# Reshaping a minibinder against tagatose 1,6-diphosphate aldolase 2

The target, tagatose 1,6-diphosphate aldolase 2: MNELTTLERRGMATISTEGGNMLIVAGDQRNGMKAVMKDAVDGPGSITVEQLAEAKADLVRYLGNHAPAILLDPEVALPKIVDDGVLSRNTALVVGMDASGFEETEGLRYTRFVDGVTPRVVRDLGGDVAKMLFYMRPEQQGVDSRVAEEIRDLVKACSAEGLLLIVEILTYQLEGESDEDYKAGFGKIIADSTRISVECGAKVLKLPYPGSAEACAAVTEAAQGVPWAVLSAGVDHETFIEQVRIAVANGARGAMAGRSLWKDSMAVSAETREDLLTNRALPRLRELNEAVDA

The starting design, an 83-residue minibinder: SIREAVEVAKGDPEFYALFLVKLFDHLYEENGGDEEAARSIYTNPSKITDEDIRKAFQLLADSDDDDYNNDDFRRKAKKILDR

Structure prediction before any mutation:
């Protein structure tokens, strides 16, 4: 049983609705956000770091500030969004520690840390909570694996700074694995990865939708009381709402959504961003809040 | 050819948008972080080499996203590189 310290309990509360369920708007995408920004003159490759930072600020201003928490990256978004006073005092800041891309070693994926971003740096950036992505294939990666050691070490390092760590698990198809086998095994992969992560000390999880009500219940059982939130993986809003309702009915303790909320609401023009975030994405966030607390 | 793969990719706007972002990232790194130099190449198709295109698809095949893991796009990029 991985218990929260007092300060970590405060972190958990700050990312949660009044109903006690996690609700986080994810805005830590770098190139993925550029790719969905409308009306770039020479296509999305032409979008500058400054334009991306301005778009992230508006995401916080018009959407994130209406949720319990916003997840931001330390490369483009921070410290600027904090220093400019954009972030509401009522919205918790989650800082993502993972860099884009992955290392592939002997057919297994290992995520990368943003250089120089430690738990202390997360606190110094104003982070209330941290998030780190780990890729897992649990049949090849048990409790003695490299990824298990990375989880244990980071959980300990974050706890030493009073910083709650959201452990995000993603999985992937192995080279030589058929599409059918991967799809059929997906729920088990997520449940087994959950079990290993909890054994490694994880205190909060961010997980893909396991695939069914039964698969969600299996994940909750594997979590042994550790709360987990379902991530959107960029599915459309209506699909994600259905997934959240199923997950929460089967033990999930929240949702974390990025592109499912805002992928059609980002643009180079500030006027367009304000309109679409306010009039399209924000109603979606309110529906997601209802689904999470249903 | 790799150039034919780009033309096919244009039929999937979301995939093509990610390819263009990765192409710029590659050009940026290849030019030592000189944004103006990278943009000059990016906006001039005759300056983009087959290797630049392959590197962009490789970056796409390696992509991750905190709340978006579209293995379909990653697999599509890998299939292109294997041809």
């Amino acid at each position: 049983m991985n218990e929260l310290t007092t300060l970590e309990r405060r972190g958990m509360a700050t990312i949660s609705t009044e109903g006690g369920n996690m609700l986080i708007v994810a805005g830590d995408q770098r190139n993925g956000m550029k790719a969905v920004m409308k009306d770039a003159v020479d296509g999305p490759g032409s979008i500058t770091v400054e334009q991306l930072a301005e778009a992230k600020a508006d995401l916080v201003r018009y959407l994130g500030n209406h949720a319990p928490a916003i997840l931001l990256d330390p490369e483009v978004a921070l410290p600027k969004i904090v220093d400019d006073g954009v972030l509401s005092r009522n919205t918790a800041l989650v800082v993502g520690m993972d860099a884009s891309g992955f290392e592939e070693t002997e057919g297994l994926r290992y995520t990368r840390f943003v250089d120089g971003v430690t738990p202390r740096v997360v606190r110094d950036l104003g982070g209330d909570v941290a998030k780190m992505l780990f890729y897992m294939r649990p049949e090849q990666q048990g409790v003695d694996s490299r990824v298990a050691e990375e989880i244990r070490d980071l959980v300990k390092a974050c706890s030493a700074e009073g910083l709650l760590l959201i452990v995000e698990i993603l999985t992937y198809q192995l080279e030589g694995e058929s599409d059918e086998d991967y799809k059929a095994g997906f729920g088990k992969i997520i449940a087994d990865s959950t079990r290993i992560s909890v054994e490694c000390g994880a205190k909060v999880l961010k997980l893909p939708y396991p695939g069914s009500a039964e698969a969600c219940a299996a994940v909750t059982e594997a979590a042994q009381g550790v709360p987990w939130a379902v991530l959107s993986a960029g599915v459309d809003h209506e699909t994600f709402i259905e997934q959240v309702r199923i997950a929460v009915a089967n033990g999930a303790r929240g949702a974390m959504a990025g592109r499912s909320l805002w992928k059609d609401s980002m643009a180079v023009s500030a006027e367009t961003r304000e309109d679409l975030l306010t009039n399209r994405a924000l109603p979606r966030l309110r529906e997601l809040n209802e689904a999470v607390d249903a | 050819s790799i150039r034919e793969a780009v033309e096919v990719a244009k039929g999937d706007p979301e995939f093509y948008a990610l390819f263009l972002v990765k192409l710029f990232d590659h050009l940026y790194e290849e030019n030592g972080g000189d944004e103006e130099a990278a943009r000059s190449i990016y906006t001039n198709p005759s300056k983009i080499t087959d290797e630049d295109i392959r590197k962009a698809f490789q970056l796409l095949a390696d992509s991750d996203d905190d709340d978006y893991n579209n293995d379909d796009f990653r697999r599509k990029a890998k299939k292109i590189l294997d041809r």

Let's begin with the site, which had two parts. The binder's helices 2 and 3 lay against target residues N31, K34 and A35 and the stretch from D42 to S46. A binder loop and the neighboring helix 5 reached a second patch, where the target's R109 and R259 offered positive charge and its L170 offered nonpolar surface.

All structures and binding effects here were computed, not measured. Each round mutated the working design, meaning the best one so far.

## 1. E35→K

The E35→K variant was predicted to bind less tightly than the starting design. The binder's E35, in helix 3, had sat near the target's E50, so reversing its charge removed a possible repulsion. But lysine found no steady partner, and the pose shifted. The binder's K78 gained a salt bridge to target E175, while its D25 lost a hydrogen bond to target N31 and its R39 stopped resting against target S46. Those losses may have outweighed the gain, and E35 stayed.

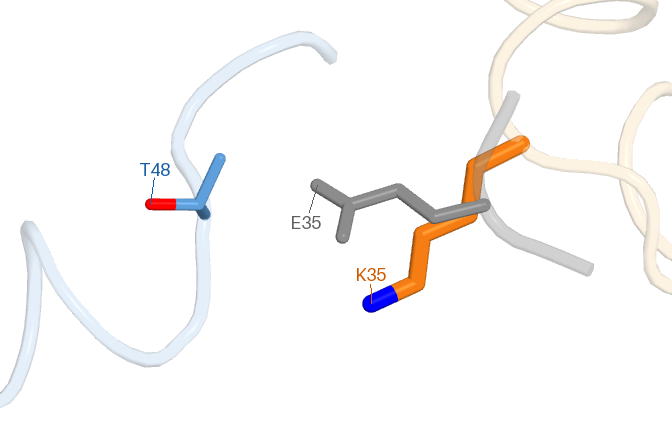
E35→K with target T48, showing the old side chain in gray, the new one in orange and the target in blue. These views use one predicted model apiece and draw its polar contacts as dashes; the discussion ignores those that don't recur across predictions.

## 2. A17→L

A17→L was classed as reducing predicted affinity. In helix 2, alanine had nestled against the target's A35, whereas leucine met the target's P44. Contacts appeared elsewhere, including a salt bridge from binder D25 to target K34, but binder Y42 lost its hydrogen bond to the backbone of target G45. The bulky hydrocarbon may have disturbed how the helices sat, and it was dropped.

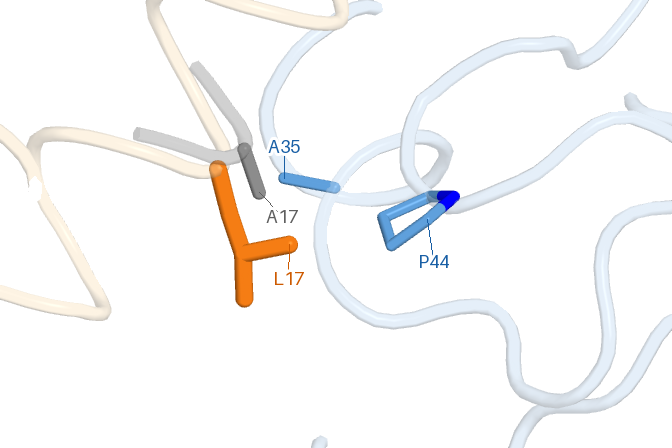
A17→L with target A35 and P44.

## 3. S63→G

With S63→G swapped in, the design ended up a stronger binder in the prediction. This loop serine had only grazed the target's F102, and glycine merely brushed G101 and F102. The new contacts came elsewhere: binder D66 met target S100 and binder R74 met target F102, although binder L18 left target A35. Glycine allows backbone angles that other residues resist, so it perhaps let the loop settle. This became the working design.

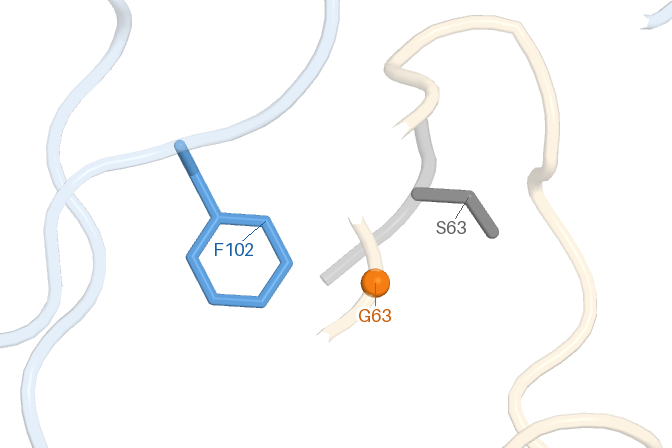
S63→G with target F102.

## 4. D25→S/T43→N/D64→I/D67→Q

Compared with the working design, the binder carrying D25→S/T43→N/D64→I/D67→Q showed a large loss of predicted affinity. Serine at 25 lost the hydrogen bond to target N31, while asparagine at 43 stayed against target D42. In the loop, position 64 exchanged a salt bridge with target R112 for a backbone hydrogen bond with G101, and position 67 let go of target Q29. Weakening both parts of the interface may have been costly, but no single mutation could be blamed. None was kept.

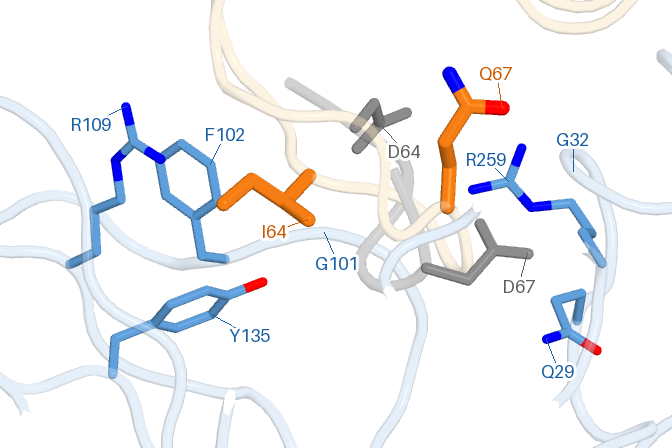
D64→I/D67→Q with target residues including Q29, G101 and F102.

## 5. L20→W

The L20→W variant was expected to bind less tightly than the working design. Both side chains reached from helix 2 to the target's P44, so the contacts did not explain the drop. Possibly the large, rigid indole fitted that proline less comfortably. Leucine remained.

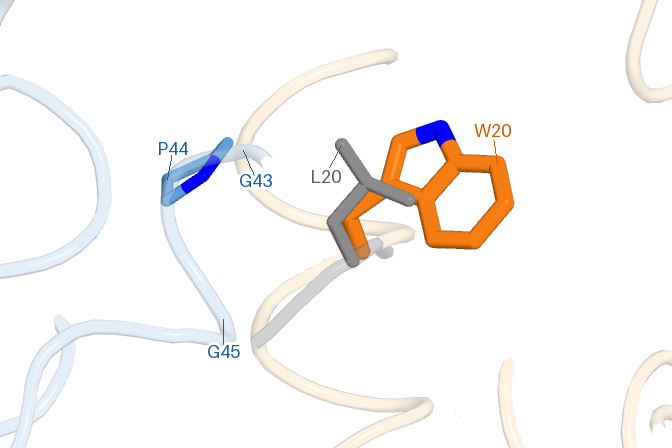
L20→W with target G43, P44 and G45.

## 6. E14→R/L20→Y/D25→P/D64→Q

E14→R/L20→Y/D25→P/D64→Q was classed as sharply reducing predicted affinity. The variant could not be placed reliably on the target, so only the old contacts could be read. The binder's E14 and D64 had formed salt bridges with target R259 and R112, its L20 had touched target P44, and its D25 had hydrogen-bonded to target N31. Proline may have disrupted helix 2, and the charge reversal may have added repulsion, but neither was tested alone. The set was discarded.

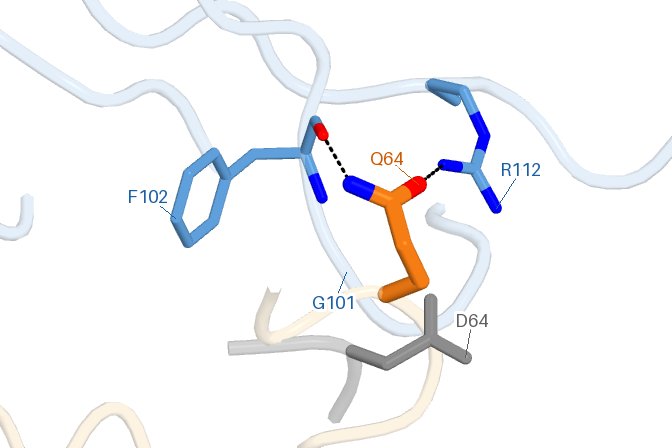
D64→Q with target G101, F102 and R112.

## 7. E14→K/Y42→T/D65→N/N69→Y

Swapping in E14→K/Y42→T/D65→N/N69→Y left a weaker predicted binder, in a shifted pose. The loop gained contacts: N65 hydrogen-bonded to target Y135 and the backbone of A99 and G101, while the binder's Y69 spread across target L170, L231 and A233.

The helices, however, gave contacts up. Lysine at 14 lost the salt bridge to target R259 and sat near the target's positive K263. Threonine at 42 lost the tyrosine's hold on target D42, G45 and S46. These losses plausibly outweighed the loop's gains, and the working design stood.

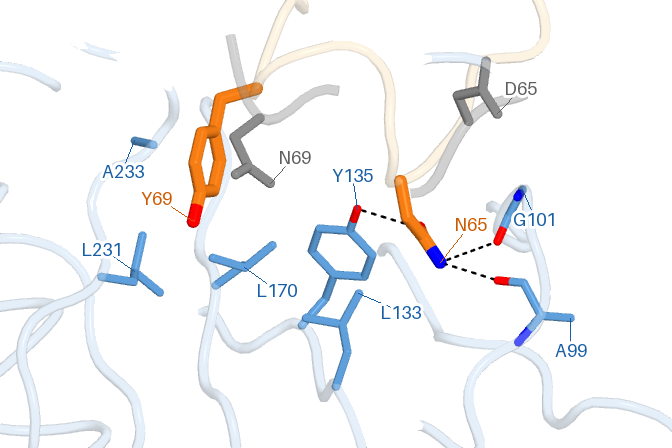
D65→N/N69→Y with target residues including G101, Y135, L170 and A233.

## 8. D66→N

Relative to the working design, the binder carrying D66→N showed essentially no change in computed affinity. The loop aspartate had touched target S100 while lying near the target's negative D98. Asparagine removed that charge conflict but only skimmed D98, and binder L18 returned to target A35. Relieved repulsion and lost packing may have cancelled out. The mutation was not adopted in this round.

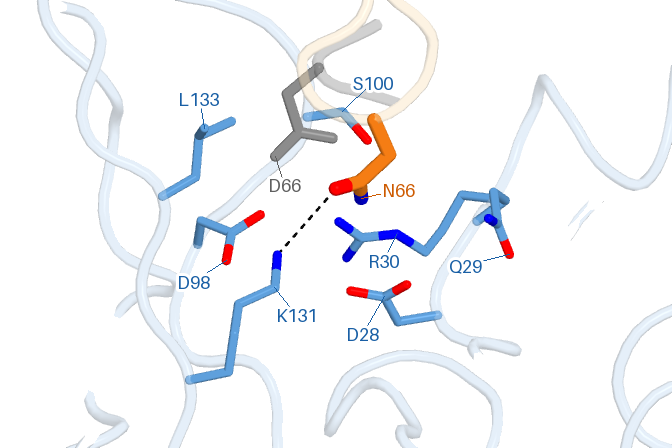
D66→N with target residues including D28, D98 and S100.

## 9. E35→N

The E35→N variant was predicted to hold the target less tightly than the working design. Glutamate had made only glancing contact with target T48, and asparagine had no lasting partner. The binder's D66 even gained contact with target Q29, and its D67 a salt bridge to target R259, so the contacts left this result unexplained. Having outperformed both a positive and a neutral replacement, E35 stayed.

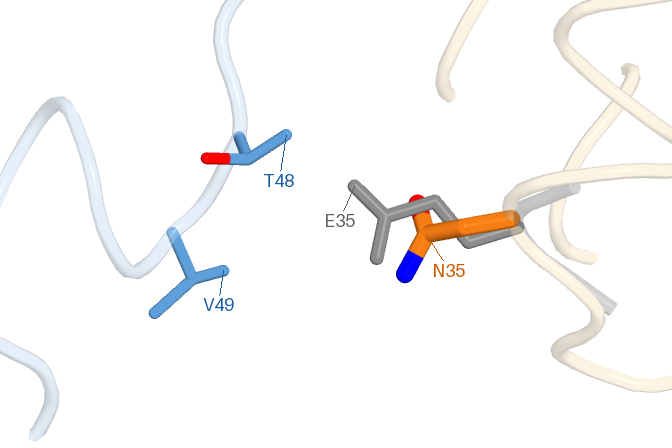
E35→N with target T48 and V49.

## 10. D64→A/D82→S

D64→A/D82→S was classed as enhancing predicted affinity. Alanine at 64 gave up the salt bridge to target R112 and lay against the target's F102. Binder Y68 gained contact with target R259, while binder D66 left target S100. Position 82, in helix 5, had no steady contact before or after.

Exposed salt bridges often contribute little because water competes for both charges, so a methyl group beside an aromatic ring may have been a good trade. The mutations were not separated, though, and both were carried forward.

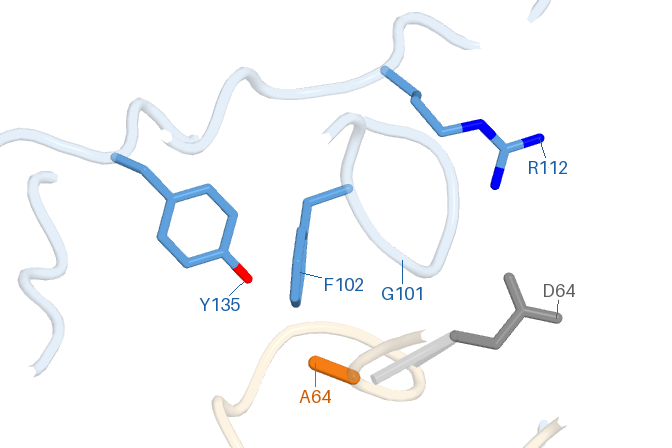
D64→A with target G101, F102, R112 and Y135.

## 11. V21→W/F24→I

With V21→W/F24→I in place, the design came out a far weaker predicted binder, with no trustworthy placement on the target. From helix 2, V21 had fitted against target N31 and P44, and the binder's F24 had covered target G45. Tryptophan may have been too large for the valine's space, and isoleucine may have been a poor substitute for a flat ring over glycine. Either could have done the damage, and both were rejected.

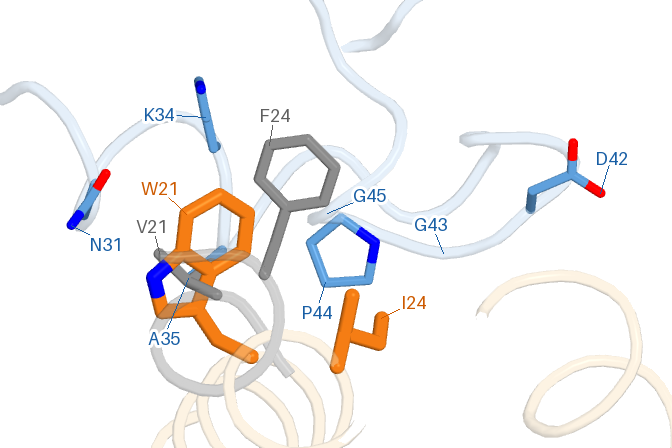
V21→W/F24→I with target residues including N31, P44 and G45.

## 12. D66→Q

Against the working design, the binder carrying D66→Q showed about the same modelled affinity. By now the aspartate lay against target N31 and G32, hydrogen-bonding to the G32 backbone. Glutamine instead lightly brushed target S100 and G101. That suggested the aspartate's contacts were dispensable, but the working design was left unchanged.

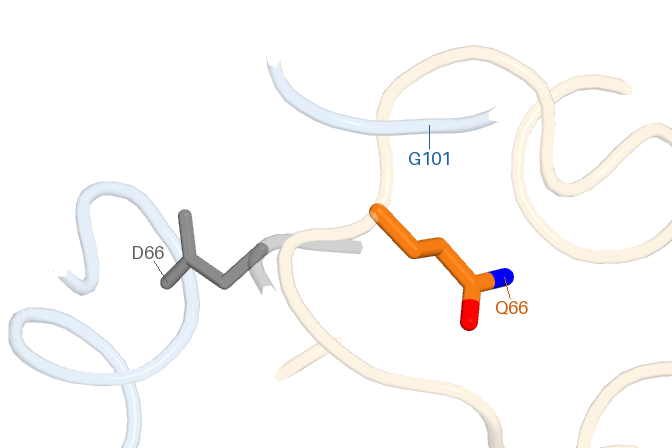
D66→Q with target G101, the old binder overlaid on the new pose.

## 13. A17→N

The A17→N variant was expected to bind about as well as the working design. Asparagine kept the contact with target A35, hydrogen-bonded to its backbone and also reached target P44. The cost of stripping water from the amide may have offset the new bond. Unlike leucine, it stayed on A35, which perhaps explains why it was tolerated. Alanine was retained.

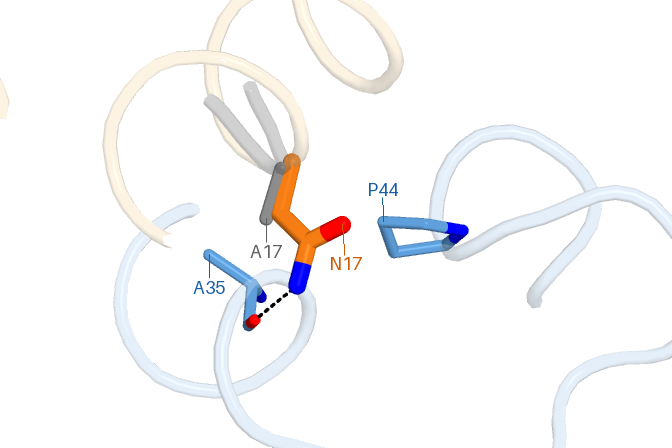
A17→N with target A35 and P44.

## 14. L18→M/K22→T/D66→N/N69→E

L18→M/K22→T/D66→N/N69→E was classed as raising predicted affinity. In helix 2, methionine at 18 reached target N31 as well as A35, while threonine at 22 lost a faint touch on N31. In the loop, position 66 moved from target N31 and G32 to F102, forming a backbone-to-backbone hydrogen bond with G101. Glutamate at 69 traded a hydrogen bond with target R109 for a salt bridge with R259 and contact with L170 and A233. Binder V21 also gained target K34, and binder D67 gained target G32.

Glutamate seemed well suited, offering a nonpolar stem and a negative tip to a mixed patch. D66→N alone had been neutral in an earlier background, but here the credit belonged to the set, which was kept.

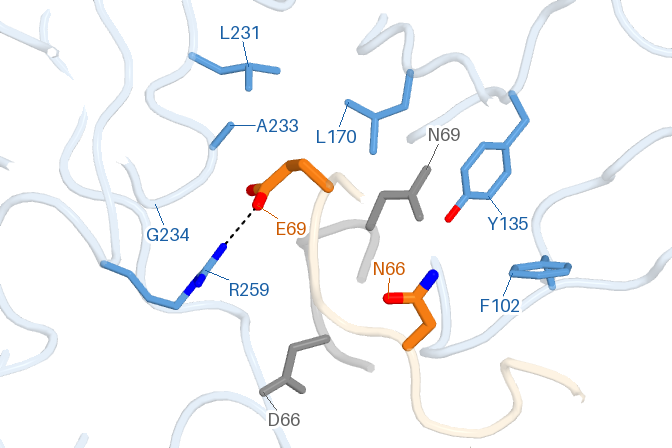
D66→N/N69→E with target residues including F102, L170, A233 and R259, the old binder overlaid on the new pose.

## The final design and what the predictions favored

The best design came from round 14: SIREAVEVAKGDPEFYAMFLVTLFDHLYEENGGDEEAARSIYTNPSKITDEDIRKAFQLLADGADNDYENDDFRRKAKKILSR

It carried L18→M/K22→T/S63→G/D64→A/D66→N/N69→E/D82→S and was predicted to bind far better than the start, with a confidently modelled interface.

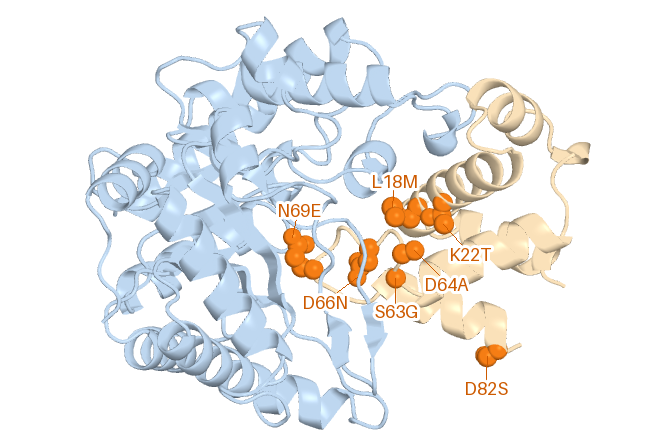
The final complex, with the target pale blue, the binder pale orange and side chains that differ from the start as orange spheres.

So what did this target want? Along binder helix 2, the predictions favored closely fitting nonpolar side chains, A17, M18, L20, V21 and F24, over the target's N31, A35, P44 and G45. Hydrogen bonds framed that patch, from binder D25 to target N31, binder R39 to the backbone of target S46, and binder Y42 to the backbone of target D42 and G45.

In the binder loop, they favored glycine at 63 and, within combined changes, alanine at 64, asparagine at 66 and glutamate at 69. The binder's acidic E69 and D71 paired with target R259 and R109, while its D67 and Y68 held the target backbone around G32.

They disfavored leucine at binder position 17, tryptophan at 20, tryptophan at 21 paired with isoleucine at 24, and both replacements of E35, despite its sparse contacts. Combinations that removed the binder's E14, D25 or Y42 also fared poorly. Overall, the predictions favored preserving the fit of the helices while adjusting the loop, and extra contacts alone did not guarantee a better design.